# Editing a nanobody against a GAF domain-containing protein

The target was a GAF domain-containing protein from the FCB group.

Target sequence: MAEKPMYREMMTDLERTVSEGGTAEEVLKAVCDYLCREHPECDWAGYYLVDPSAEGELFLGPYAGAPTEHDRIRFGEGVCGQAASGLKTFLVDDVAEEDNYLSCSPEVRSEIVVPVFHEGVLAGEIDLDSHHISGFGPEDGEFLEWLAGLTAEFADRARKGEGGS

Starting nanobody, numbered sequentially rather than by an antibody scheme: QVQLQESGGGLVQAGGSLRLSCAASGRTFDRYSMGWFRQAPGKEREFVAAVGAFLGITYNADSVKGRFTISRDNAKNTVSLQMNSLKPEDTAVYYCAAANAIAFIVELYDYWGQGTQVTVSS

All structures and binding outcomes here were computed, and none was measured in an assay.

## CDR2 and the target helices

The first design combined Phe54Thr + Leu55Pro + Tyr59Ile in the nanobody's CDR2. Phe54 had rested against target Pro138 and Glu139, Leu55 against target Tyr7, Glu139, Glu142 and Phe143, and Tyr59 against target Trp146. The backbones of Phe54 and Leu55 also hydrogen-bonded to target Glu142.

The design was predicted to bind far worse than the start, which remained the current lead. It could not be placed reliably on the target. Proline lacks a backbone NH and threonine covers less surface than phenylalanine, but no single edit could be blamed.

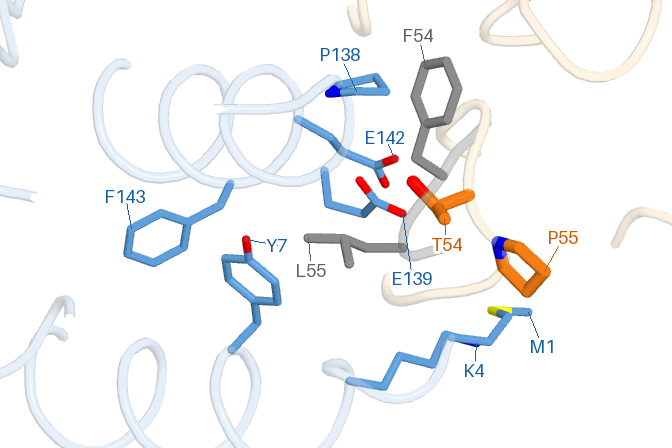
Leu55Pro and Phe54Thr overlaid on the earlier pose near target Tyr7, Pro138, Glu139, Glu142 and Phe143, with old side chains gray, new ones orange and target residues blue. Dashes in these pictures mark polar contacts in a single prediction; the text counts only contacts that most of the models share.

Phe54Asn + Ile57Leu changed the same ring along with Ile57, which touched target Met11, Glu142 and Trp146 and made its own backbone hydrogen bond to Glu142. The pair was predicted to diminish binding severely and was dropped. No dependable pose emerged, perhaps because a small polar amide could not replace an aromatic face against target Pro138.

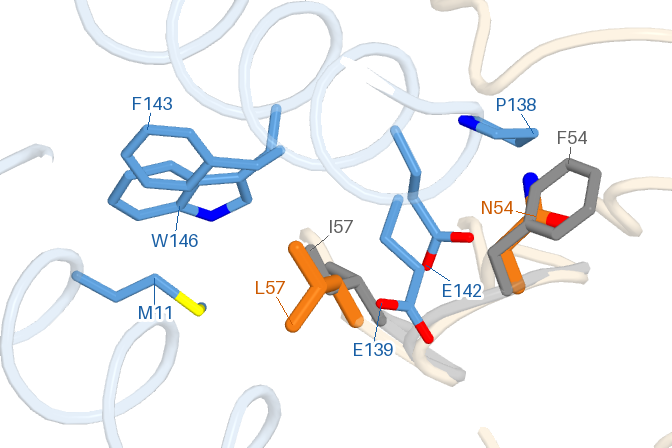
Ile57Leu and Phe54Asn with target Met11, Pro138, Glu139, Glu142, Phe143 and Trp146.

Next came Phe54Trp alone, again at the contact with target Pro138 and Glu139. This design was predicted to bind better and became the current lead. Tryptophan kept both neighbours and the backbone bond to target Glu142. Its broader ring probably covered more of the proline and the glutamate's aliphatic stem.

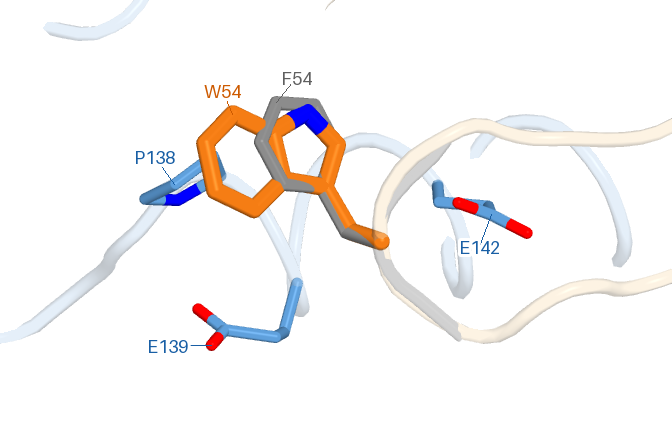
Phe54Trp beside target Pro138, Glu139 and Glu142.

Ile57Leu was then made by itself, between target Met11, Glu142 and Trp146. It was predicted to diminish binding, so isoleucine stayed. Leucine kept the same partners and backbone bond, and the nanobody's Trp54 even added contact with target Glu142. The contacts did not explain the loss, though isoleucine's branch next to the backbone may fit the site more closely.

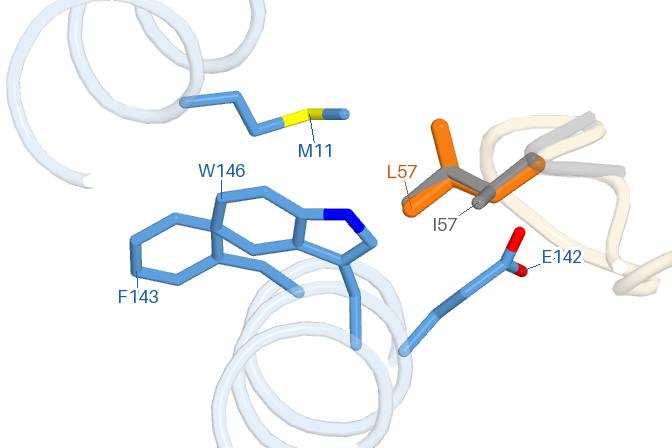
Ile57Leu among target Met11, Glu142, Phe143 and Trp146.

Gly52Ser + Ala53Tyr + Tyr59Pro altered both sides of the loop. Gly52 had only grazed target Glu142, Ala53 had bonded to it through the backbone, and Tyr59 had leaned on target Trp146. The combination was predicted to bind worse than the current lead and was set aside.

Ser52 hydrogen-bonded to target Glu142 and Tyr53 kept the backbone bond, while Pro59 made no lasting contact. The nanobody's Trp54 and Ile102 gained contact with Glu142, and its Ile105 with target Phe117. However, Leu55 no longer rested on Glu142, and Gly56 and Ile57 lost their backbone bonds to it. The new contacts apparently did not make up for a looser hold on that glutamate.

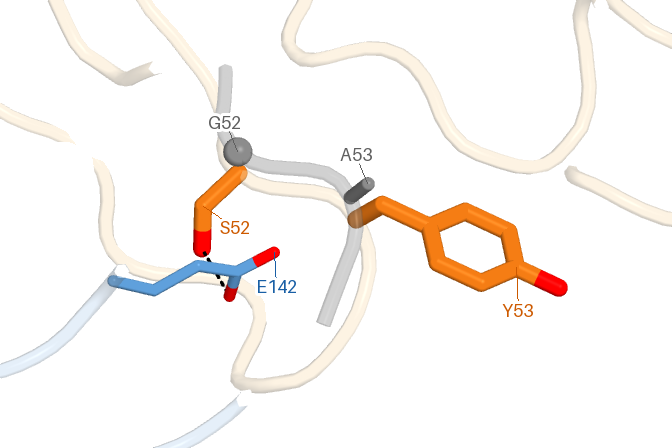
Gly52Ser and Ala53Tyr around target Glu142.

Gly56Lys added a side chain where glycine had offered only a backbone bond to target Glu142. The edit was predicted to diminish binding and was not kept. The bond survived, but the new lysine lay close to target Lys4. Repulsion between the positive charges was a likely cause, and losing glycine's backbone freedom may have contributed.

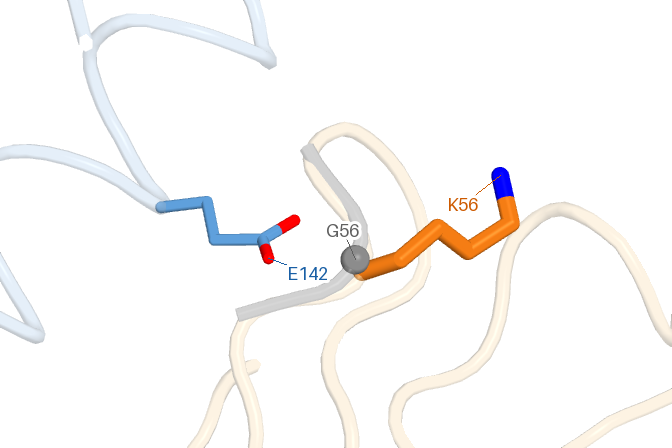
Gly56Lys next to target Glu142.

Trp54Lys replaced the ring lying on target Pro138 and Glu139. This design was predicted to bind far worse, and Trp54 was retained. No credible complex was modelled. Although lysine could in principle pair with the nearby glutamates, the position seemed to need a broad, flat surface more than a complementary charge.

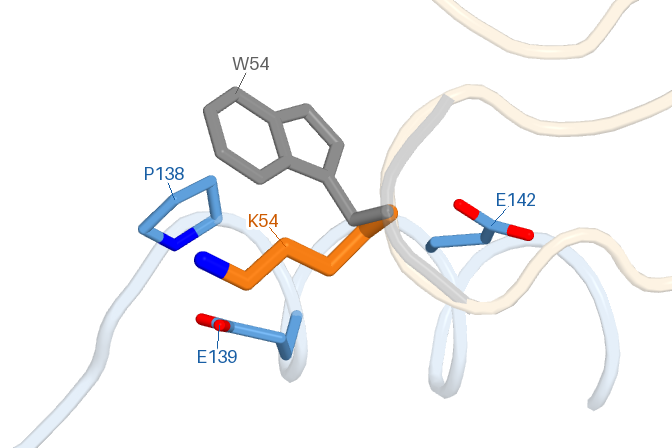
Trp54Lys superimposed on the earlier pose beside target Pro138, Glu139 and Glu142.

Ala53Asn + Trp54Tyr + Ile57Asn changed residues whose backbones all bonded to target Glu142, with Trp54 also covering target Pro138 and Glu139, and Ile57 target Met11 and Trp146. Together they were predicted to diminish binding sharply, and the current lead stood. The pose was too uncertain to interpret. Placing a polar amide between methionine and tryptophan was a plausible cost, but the edits could not be separated.

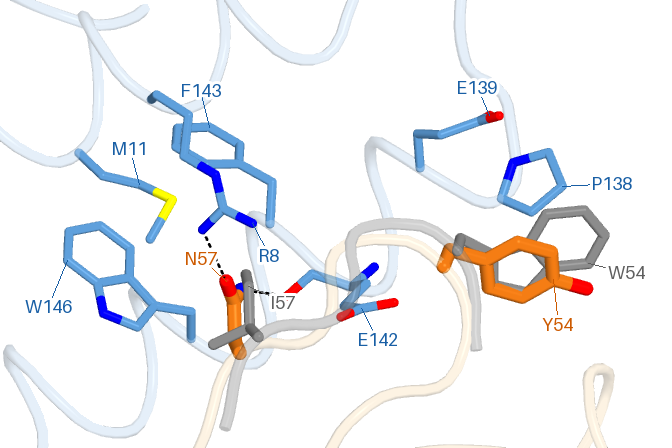
Ile57Asn and Trp54Tyr with target Met11, Pro138, Glu139, Glu142, Phe143 and Trp146.

Trp54Phe + Ile57Leu restored the original ring over target Pro138 and Glu139 and changed the branching beside target Met11 and Trp146. The design was predicted to bind worse and was discarded. Both positions kept their partners, and the nanobody's Leu108 reached target Leu87. The result agreed with the earlier single edits at both positions. It also differed from the Phe54Asn + Ile57Leu design only at position 54, suggesting that asparagine had cost that design its pose.

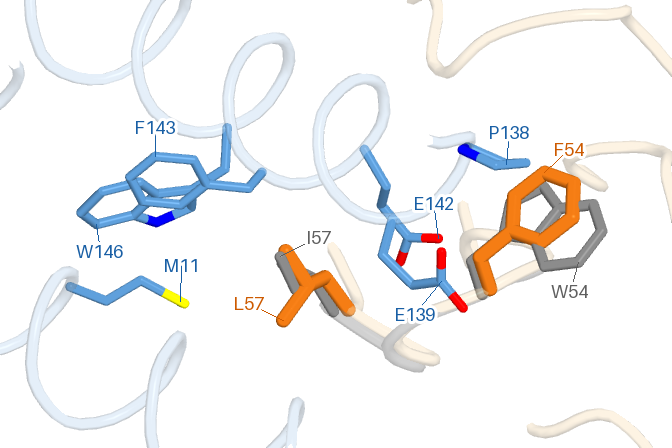
Ile57Leu and Trp54Phe near target Met11, Pro138, Glu139, Glu142, Phe143 and Trp146.

## CDR2 and CDR3 around target Glu142 and Glu145

Leu55Arg + Ile102Tyr involved both loops. Leu55 had been nestled among target Tyr7, Glu139, Glu142 and Phe143, while Ile102 in CDR3 made a backbone hydrogen bond to target Glu145. This design was predicted to bind far worse, leaving the current lead unchanged. Its position on the target was unresolved. A long, charged arginine may have been hard to fit against the aromatic rings, although Tyr102 could also have contributed.

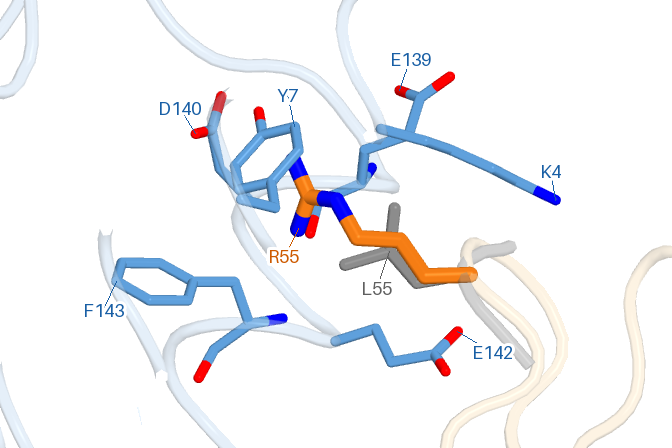
Leu55Arg laid onto the earlier pose among target Lys4, Tyr7, Glu139, Glu142 and Phe143.

Ala53Leu + Ile57Leu enlarged a residue that met target Glu142 through its backbone and again changed the contact with target Met11 and Trp146. The pair was predicted to diminish binding greatly and was not carried forward. The design had no trustworthy pose, whereas Ile57Leu alone had kept one, which pointed to Leu53. Bulk alone was an unlikely reason, since the design containing Tyr53 had still docked.

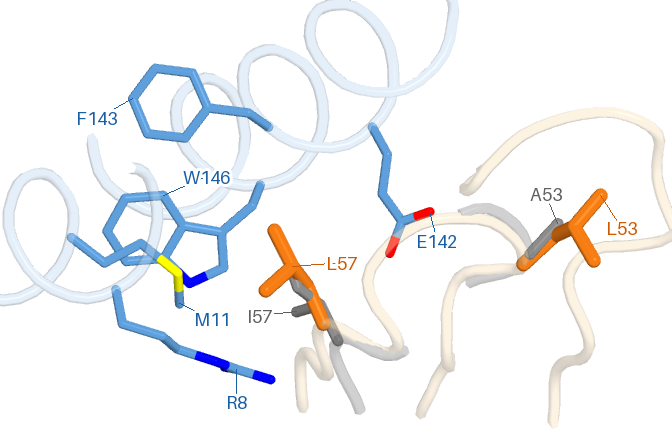
Ile57Leu and Ala53Leu with target Met11, Glu142, Phe143 and Trp146.

Ile102Phe + Ala103Asn lay wholly in CDR3, where Ile102 had its backbone bond to target Glu145 and Ala103 had no regular partner. These edits were predicted to boost binding, and the design became the current lead.

Phe102 kept the bond and settled against Glu142, Glu145 and Trp146 on the target helix, while Asn103 made no persistent contact. The nanobody's Phe104 gained contact with target Gly149 and its Ile105 with target Phe117, though Tyr59 left target Trp146. The new ring was the likelier source of the gain, but neither edit was tested alone.

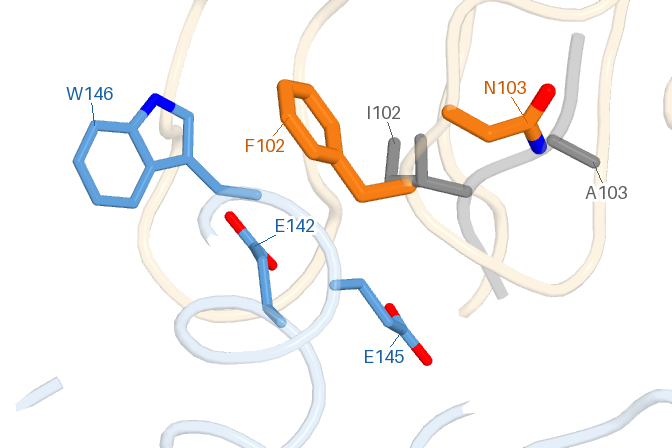
Ile102Phe and Ala103Asn by target Glu142, Glu145 and Trp146.

Ile57Leu was tried on this new background, where isoleucine still touched target Met11, Glu142 and Trp146. The design was predicted to bind worse, and Ile57 stayed. Once more the contacts were unchanged, so the preference probably reflected side-chain shape and held with either version of CDR3.

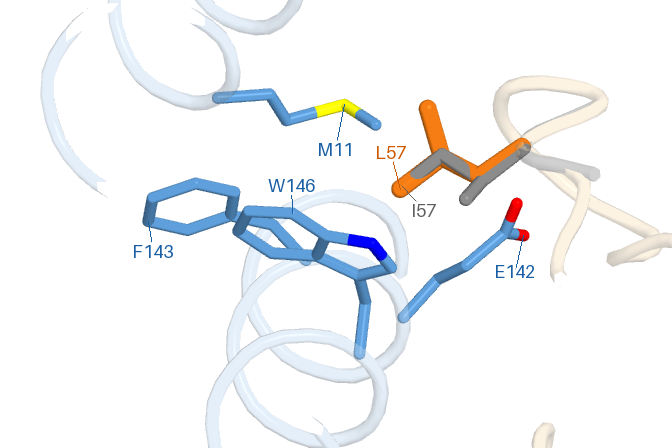
Ile57Leu alongside target Met11, Glu142, Phe143 and Trp146.

## CDR3 and the surface near target Phe117

In Ala101Ser + Phe104Asp + Ile105Val, the outgoing Ala101 had brushed target Glu145, Phe104 had lain against target Gly149, and Ile105 against Phe117 on a target strand. The combination was predicted to boost binding and took over as the current lead.

Ser101 remained marginal and Asp104 had no stable partner, while Val105 touched both target Phe117 and Gly120 in the neighbouring loop. The shorter valine may have let CDR3 sit closer, and aspartate may have suited an exposed position. Neither explanation was isolated.

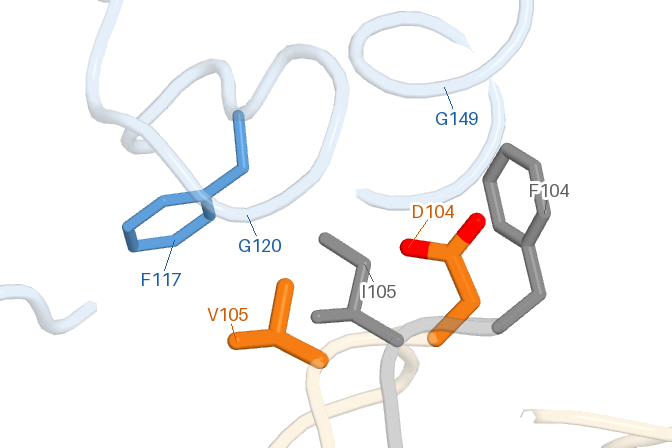
Ile105Val and Phe104Asp near target Phe117, Gly120 and Gly149.

Phe102Arg + Leu108Ile replaced the ring against target Glu142, Glu145 and Trp146, and a leucine that by then touched target Phe117. The design was predicted to bind far worse and was dropped. Arg102 kept only the backbone bond to target Glu145, and Ile108 merely skimmed target Leu87. The nanobody's Trp54 also lost its side-chain contact with target Glu142. Arginine formed no salt bridge to the glutamates, so lost packing at both edited sites was the likely cause.

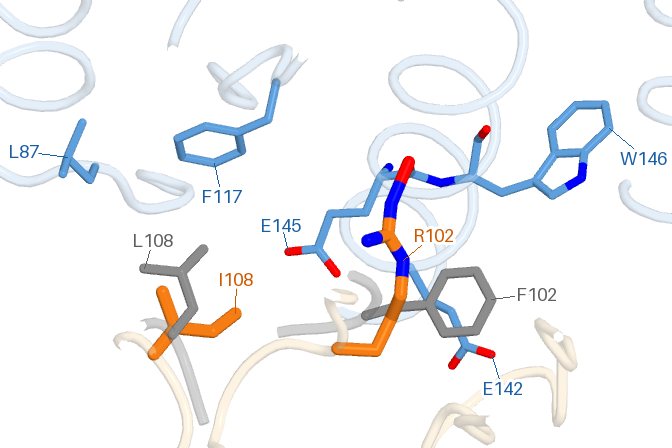
Phe102Arg and Leu108Ile with target Leu87, Phe117, Glu142, Glu145 and Trp146.

## The whole interface

The best design carried Phe54Trp + Ala101Ser + Ile102Phe + Ala103Asn + Phe104Asp + Ile105Val. It was predicted to bind far better than the start, with a confidently modelled interface.

Final nanobody: QVQLQESGGGLVQAGGSLRLSCAASGRTFDRYSMGWFRQAPGKEREFVAAVGAWLGITYNADSVKGRFTISRDNAKNTVSLQMNSLKPEDTAVYYCAAANSFNDVVELYDYWGQGTQVTVSS

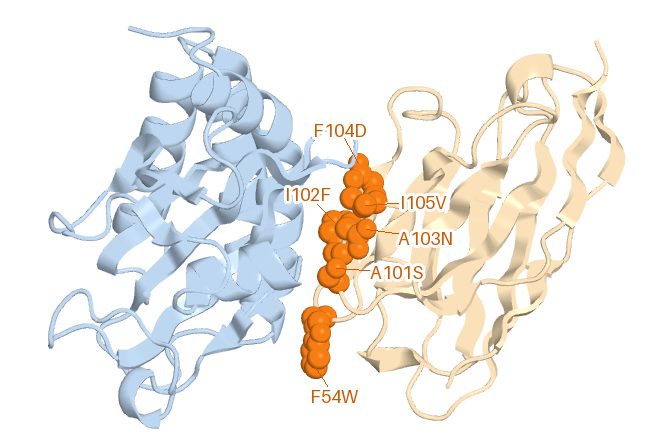
The final complex, with the target pale blue, the nanobody pale orange and the side chains that differ from the start as orange spheres.

The predictions favored a CDR2 whose backbone, from Ala53 through Ile57, hydrogen-bonded to target Glu142, with nonpolar side chains covering the surrounding helices. Position 54 did best as tryptophan over target Pro138 and Glu139, and position 57 as isoleucine against target Met11 and Trp146. Leu55, beside target Tyr7 and Phe143, was never edited alone, but both designs that replaced it lost their pose.

In CDR3, the favored arrangement had Phe102 against target Glu142, Glu145 and Trp146, with its backbone bonded to Glu145, and the aliphatic Val105 and Leu108 against target Phe117. Polar residues were accommodated at nanobody positions 101, 103 and 104, which made little or no contact.

The predictions argued against leucine at nanobody positions 53 and 57, asparagine or lysine at 54, and lysine at 56 near target Lys4. Although this surface was rich in glutamate, every design that added lysine or arginine was predicted to bind worse. The models favored meeting those glutamates with backbone hydrogen bonds and close nonpolar packing.